Shaping an antibody interface against a Bacillus DUF5659 protein

The starting design is an antibody Fv that sits against the strands, a loop and a helix of a DUF5659 domain-containing protein from Bacillus.

Target: MKYKDIYAKWLATELIKRGHELEKVVPNPERSKFYIFVFVNTEALIEDLVEITKAKHSLQKLVI

Starting design: VH: QVQLVQSGAEVKKPGASVKVSCKAFGYTFLDYTIHWVRQAPGQGLEWVGWIIPVADIKRYAQKFQGRVTMTRDTSISTAYMELSRLRSDDTAVYYCARADLQSILDLDSWGQGTMVTVSS VL: DIQMTQSPSSVSASVGDRVTIACQASQYINNKLNWYQQRPGKAPQLLIYKASNLQSGVPSRFSGSGSGTDFTLTINSLQPEDFATYYCQQSKKSPPTFGGGTKLEIK

Folding the sequences together gives this model.
Amino acid sequence: MKYKDIYAKWLATELIKRGHELEKVVPNPERSKFYIFVFVNTEALIEDLVEITKAKHSLQKLVI
Amino acid sequence: QVQLVQSGAEVKKPGASVKVSCKAFGYTFLDYTIHWVRQAPGQGLEWVGWIIPVADIKRYAQKFQGRVTMTRDTSISTAYMELSRLRSDDTAVYYCARADLQSILDLDSWGQGTMVTVSS
Amino acid sequence: DIQMTQSPSSVSASVGDRVTIACQASQYINNKLNWYQQRPGKAPQLLIYKASNLQSGVPSRFSGSGSGTDFTLTINSLQPEDFATYYCQQSKKSPPTFGGGTKLEIK
């Protein structure tokens, strides 16, 4: 896929901090007042998404 | 009629900070990105950064990272750029410009510019 | 970062002339190239976006062409109000980067 859709603002913010390219921002057709952050899909982006997801999941396990 | 109106000229001493405002008229502020671009006297255009007001998301040019802060107040359709620890080579006209969220790097309307002069 | 090189840095021409301005990107940018006009003492204005699309209100004597790394702005039948500096800018990725400008002087 040429693009990757990111639905969470906090995740989009983190991806921008890591240097990923934001292509556009579009309204979420299923959730009014929410937006989809459309990033250029690269191997580095997917690697960061996996890393961020694992870190969040591990933190949630420690709090329980 | 789309218009971006910037705050007035500023004269600052080295080490000070400046905050420039950019008020949007004639369009839906939250549907656009705001960029800041500067131009030193007799020189070309240099990108400073962008802010996406609807999400309060920002990106700064590397040379300004740590000295620039971009903010907005959505209730008055206004974007701000603050540059700290000013040096004489920060003397420039600072422009705001907008870009559609579908094409975030296409600067389709520009403010009139704000001259910032940094001298001892 | 993507470097943008404009040529020439300046050009003199007469009213009615055809003028071309070149812009080269240091890497492939597809058609993501914009042209701006800056009249003396004024803010830049978007002329052309995505290499060849005229912005609303721009006279048809302006045209843009090219793709990949090599781009051209053409002004047919030069008018006195076209005295300005012209900048290209890549819109492929952040940071957006500008060419050094081409100053057009009317004889």

Every structure here, and every gain or loss in binding, is computed rather than measured. Antibody residues are marked HC (heavy chain) or LC (light chain), and unmarked residues belong to the target. Numbering is sequential along each chain.

HC W50, V54, A55, I57 and R59 cover a surface that includes K9, I16, L22, Y35 and F37. HC L101, Q102 and I104 follow the stretch from L22 to V26. Both chains meet the acidic pair E21 and E23. Each variant is made from, and compared with, the best design so far, called the parent.

The first mutation is R to F at HC position 59. The arginine rests on I16, hydrogen bonds to the H20 backbone and forms a salt bridge with E21. We'd expect this variant to bind more weakly than the parent. Phenylalanine keeps only the I16 contact, and LC S94 also loses its hydrogen bonds to E21. Packing alone apparently cannot replace arginine's polar interactions.

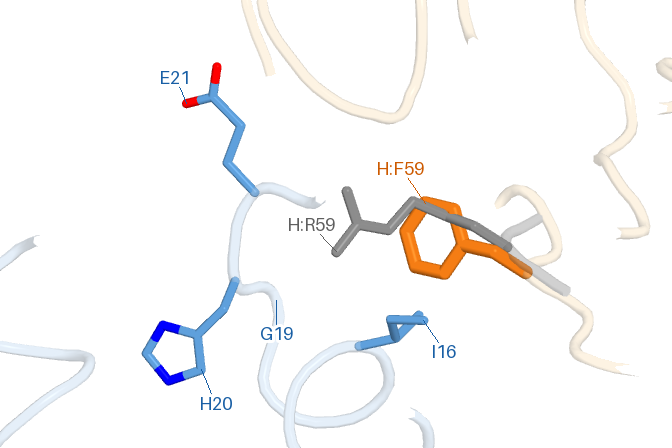
R to F at HC position 59, with the old side chain gray, the new one orange, and target residues I16, G19, H20 and E21 blue. Each close-up shows one of several predicted models, with close polar atoms joined by dashes; only those that persist from model to model count as bonds in the text.

Next comes K to S at LC position 92, where the lysine only grazes E21. The resulting complex is likely about as tight as the parent's, and the parent is retained. Serine also grazes E21, suggesting that this charge contributes little.

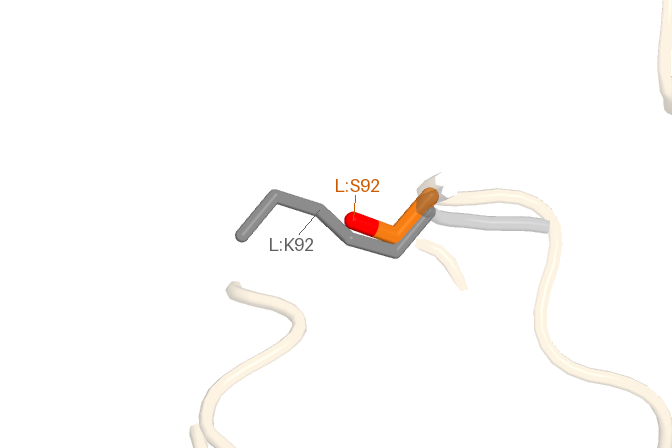
K to S at LC position 92, with no target residue near enough to draw.

Another variant combines K to R at LC position 32 with S to D at LC position 94. The lysine forms a salt bridge with E23, and the serine hydrogen bonds to E21 through backbone and side chain. Predicted affinity is lower than the parent's. Both new residues merely brush those partners, and HC R59 loses its salt bridge. Repulsion between aspartate and E21 is plausible, though the pair does not isolate it.

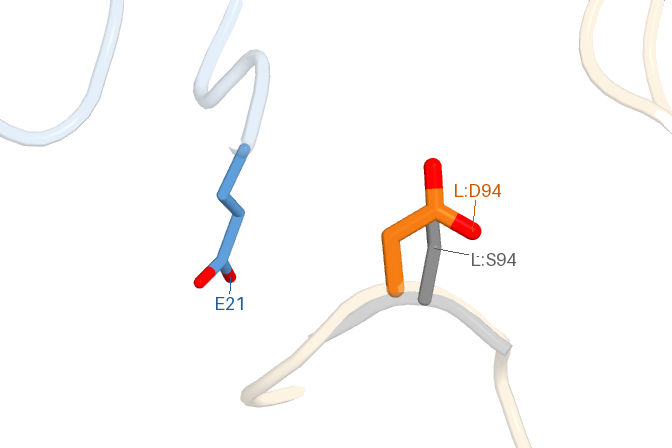
S to D at LC position 94, beside target E21.

R to S at HC position 59 is paired with L to W at HC position 101. The arginine contacts I16, H20 and E21, while the leucine lies against V25, their backbones hydrogen bonded. Modelled with the target, this variant seems a far weaker binder. It has no reliable placement, so lost polar bonds and crowding by tryptophan are only possible causes.

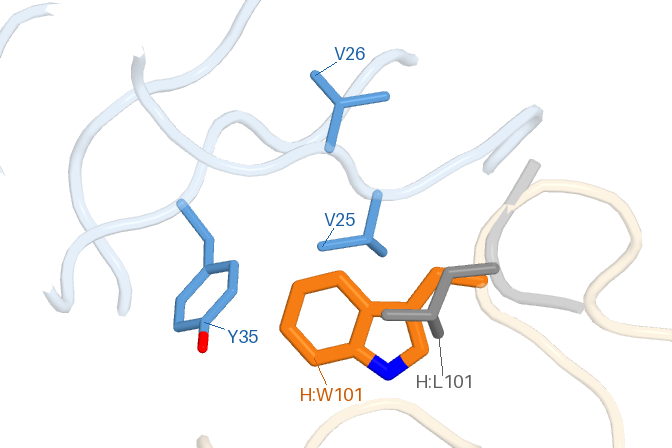
L to W at HC position 101, with target V25, V26 and Y35.

W to F at HC position 50 and K to R at LC position 93 alter residues that rest on L22 and E21, respectively. The variant shows reduced binding in the prediction. Arginine preserves the E21 contact, but phenylalanine finds no stable partner. The smaller ring may fall short of L22, although either mutation could contribute.

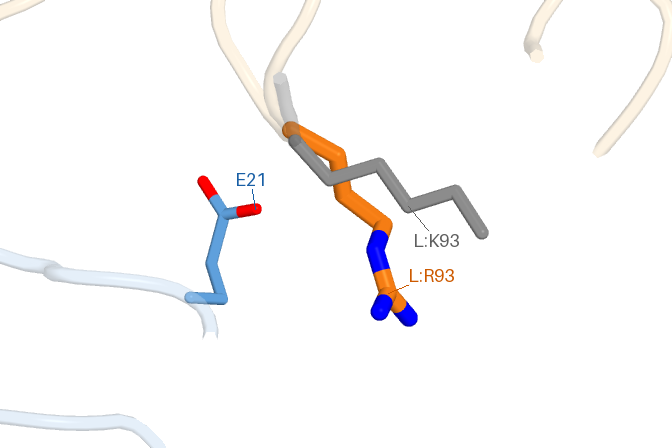
K to R at LC position 93, beside target E21.

Now consider D to L at HC position 56 with S to V at LC position 94. The aspartate just reaches K9, and the serine hydrogen bonds to E21. We'd expect binding to be far weaker than the parent's. The complex cannot be modelled with confidence. Valine lacks serine's hydroxyl, which could matter, but its effect cannot be separated from the leucine's.

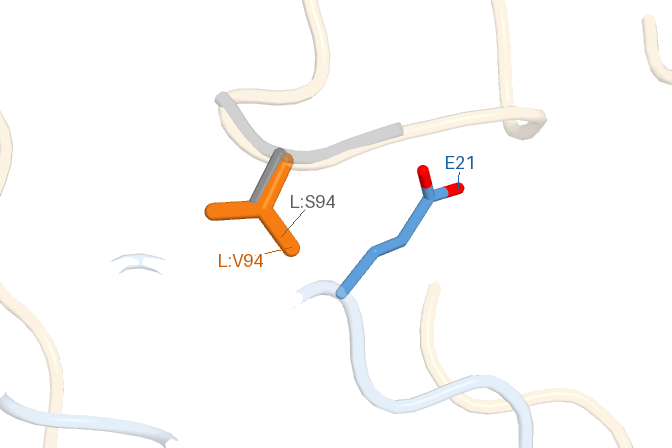
S to V at LC position 94, beside target E21.

R to E at HC position 59 comes with I to Y at HC position 104. The arginine engages I16, H20 and E21, and the isoleucine lies across L22 and E23. This complex is likely looser than the parent's. Its geometry is uncertain, but glutamate may repel E21, and tyrosine may fit the isoleucine's space poorly.

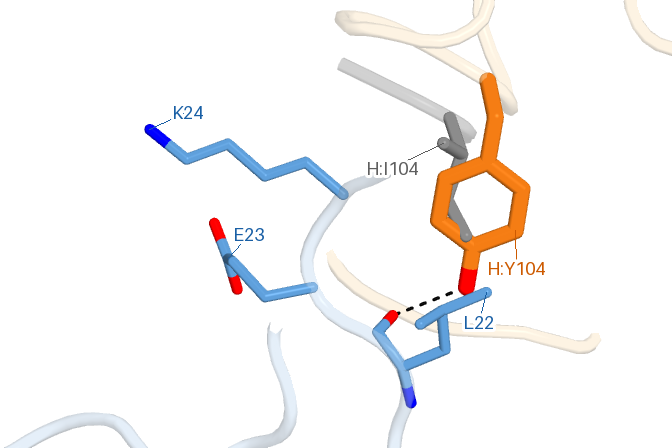
I to Y at HC position 104, with target L22, E23 and K24.

The next variant carries I to Q at HC position 57 and K to N at LC position 92. The isoleucine nestles against I16 and F37, while the lysine skims E21. Computed affinity is far lower than the parent's, and no dependable arrangement emerges. Since LC position 92 tolerates serine, polar glutamine on a hydrophobic patch is the likelier cause, though it is not tested alone.

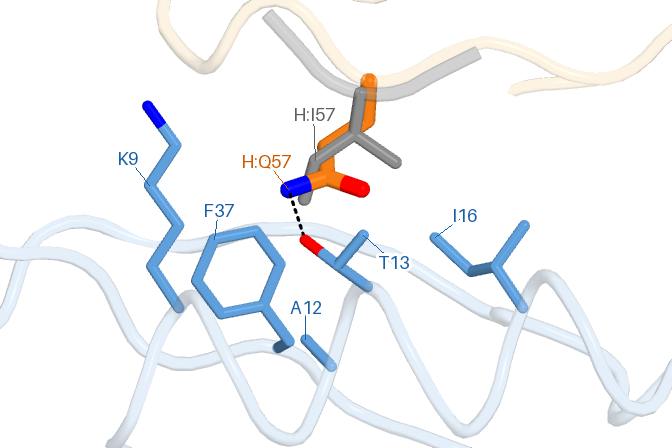
I to Q at HC position 57, with target K9, A12, T13, I16 and F37.

A to Y at HC position 55 accompanies L to N at HC position 105. The alanine touches F37 and hydrogen bonds to K9 through its backbone, while the leucine scarcely reaches E21. The variant shows reduced predicted binding. Tyrosine keeps alanine's contacts and adds packing against K9 and Y35, but HC V54 loses Y35 and asparagine has no lasting contact. The ring may displace its neighbour, though either mutation could carry the cost.

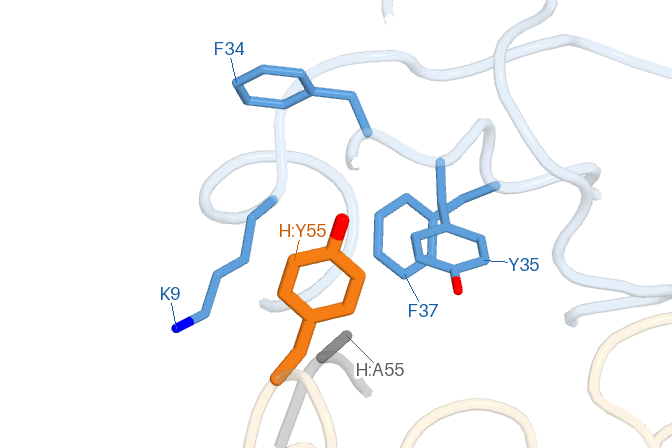
A to Y at HC position 55, with target K9, F34, Y35 and F37.

L to S at HC position 105 changes only that leucine at the edge of E21. We'd expect weaker binding than the parent's. Serine makes no steady contact, and HC I104 shifts from E23 to K24. A longer side chain here may help position the loop.

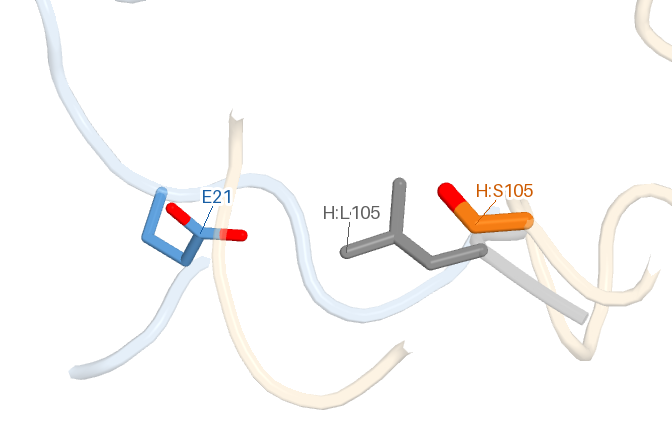
L to S at HC position 105, near target E21.

L to K at HC position 101 is then combined with L to S at HC position 105, replacing the leucines that hold V25 and graze E21. The complex is likely far looser than the parent's, and its contacts cannot be assigned reliably. The loss exceeds that from serine alone, suggesting that a charged side chain suits hydrophobic V25 poorly.

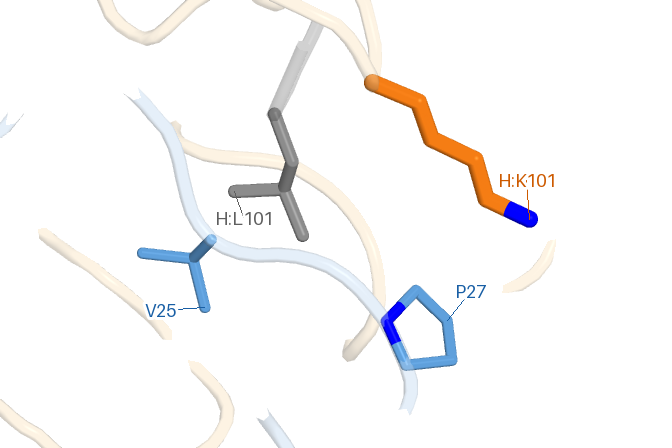
L to K at HC position 101, with target V25 and P27.

L to E at HC position 101 and K to P at LC position 93 replace residues lying against V25 and E21, respectively. In the model, this variant seems a far weaker binder, with no trustworthy placement. Charge beside V25 may again be costly, and proline may distort the LC loop.

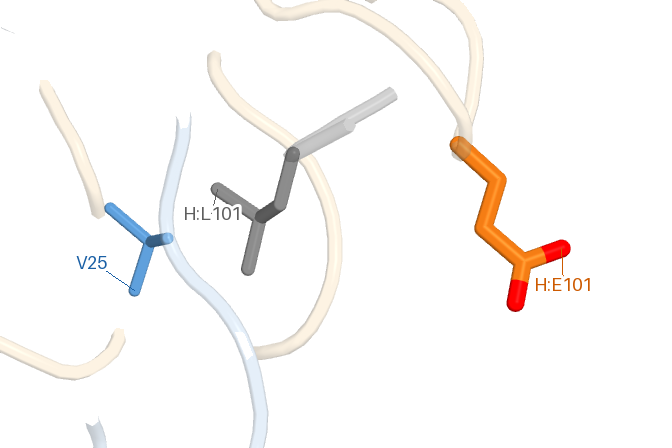
L to E at HC position 101, laid onto the parent's pose beside target V25.

L to K at HC position 105 returns to the leucine that lightly touches E21. Predicted affinity is higher, and this variant becomes the parent. Lysine forms a salt bridge with E21, while HC R59 gives up its own and LC K93 stops packing there. A long, positive side chain seems better placed to meet E21 from this position.

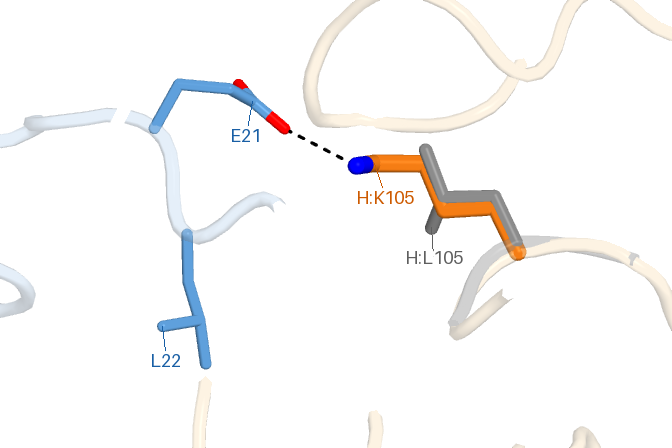
L to K at HC position 105, with target E21 and L22.

On this parent, V to M at HC position 54 joins A to L at HC position 55. The valine touches Y35, and the alanine contacts K9 and F37. The variant seems a weaker binder when modelled. Those contacts persist and leucine adds packing against K9, but HC I57 loses F37. As with tyrosine, bulk at HC position 55 may disturb a neighbour, although neither case isolates it.

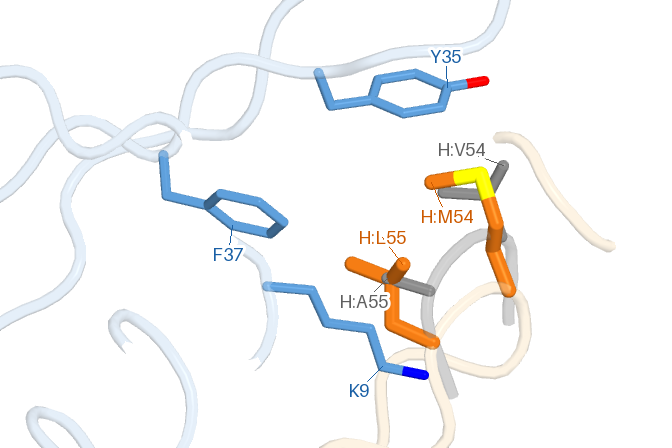
V to M at HC position 54 and A to L at HC position 55, with target K9, Y35 and F37.

V to R at HC position 54 is paired with N to D at LC position 30. The valine rests on Y35, and the asparagine has no regular target partner. The variant shows improved predicted binding, and both mutations pass into the parent. Arginine packs against Y35 and adds a hydrogen bond to it, while aspartate remains unengaged. That bond is a plausible explanation, but an indirect LC contribution is possible.

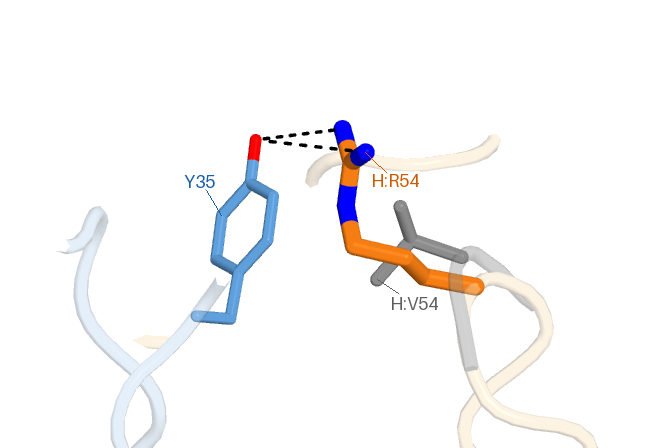
V to R at HC position 54, beside target Y35.

T to I at HC position 33 comes with K to R at LC position 32. The threonine has no consistent target contact, and the lysine pairs with E23. We'd expect stronger binding than the parent's, and both mutations are kept. Isoleucine likewise stays unengaged, while arginine retains the salt bridge and adds a hydrogen bond to Y3. Its broad charged group may serve both partners. The same arginine scarcely reaches E23 in the earlier variant with LC D94, so any benefit probably depends on context, and isoleucine may share the credit.

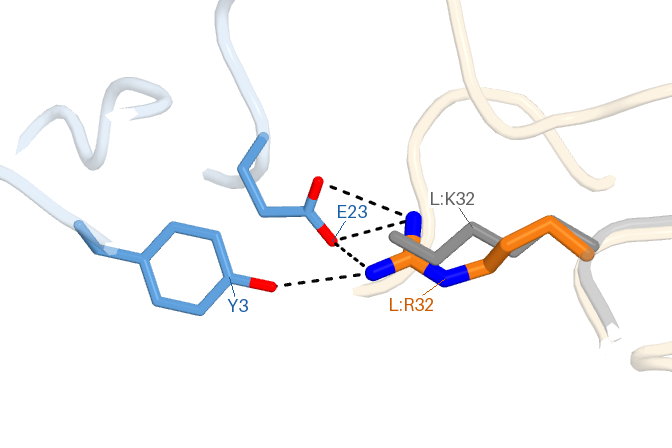
K to R at LC position 32, with target Y3 and E23.

This variant is the best overall, carrying HC I33, R54 and K105 with LC D30 and R32. It is predicted to bind far more strongly than the starting design, through a confidently modelled interface.

Final design: VH: QVQLVQSGAEVKKPGASVKVSCKAFGYTFLDYIIHWVRQAPGQGLEWVGWIIPRADIKRYAQKFQGRVTMTRDTSISTAYMELSRLRSDDTAVYYCARADLQSIKDLDSWGQGTMVTVSS VL: DIQMTQSPSSVSASVGDRVTIACQASQYIDNRLNWYQQRPGKAPQLLIYKASNLQSGVPSRFSGSGSGTDFTLTINSLQPEDFATYYCQQSKKSPPTFGGGTKLEIK

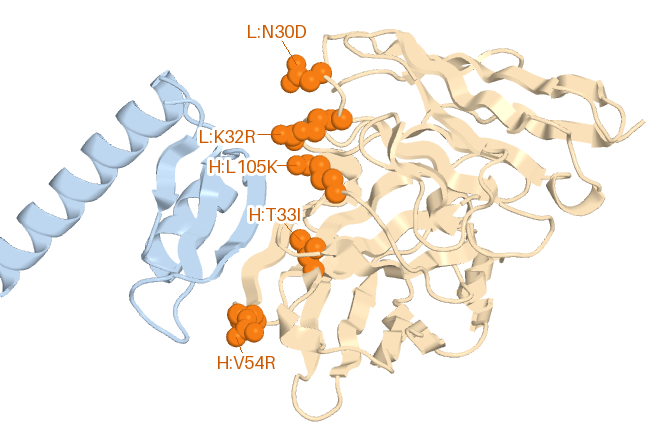
The final complex, with the target pale blue, the binder pale orange and the mutated side chains as orange spheres.

The predictions favor positive charges and hydrogen bond donors around the target's acidic pair: HC K105 and LC S94 at E21, and LC R32 at E23 and Y3. Arginine also suits HC position 59, where it covers I16 and bonds to the G19 and H20 backbones, and HC position 54, against Y35. Hydrophobic side chains carry much of the rest, with HC W50 on I16 and L22, HC I57 on K9 and F37, HC I104 on L22 and E23, and HC L101 on V25, backbone to backbone.

The predictions disfavor replacing HC R59 or putting a short polar residue at HC position 105. Less certainly, since the evidence comes from paired mutations, they argue against acidic residues facing E21, losing the LC S94 hydroxyl, enlarging HC A55, shrinking HC W50, making HC position 57 polar, and placing charge or a large ring against V25.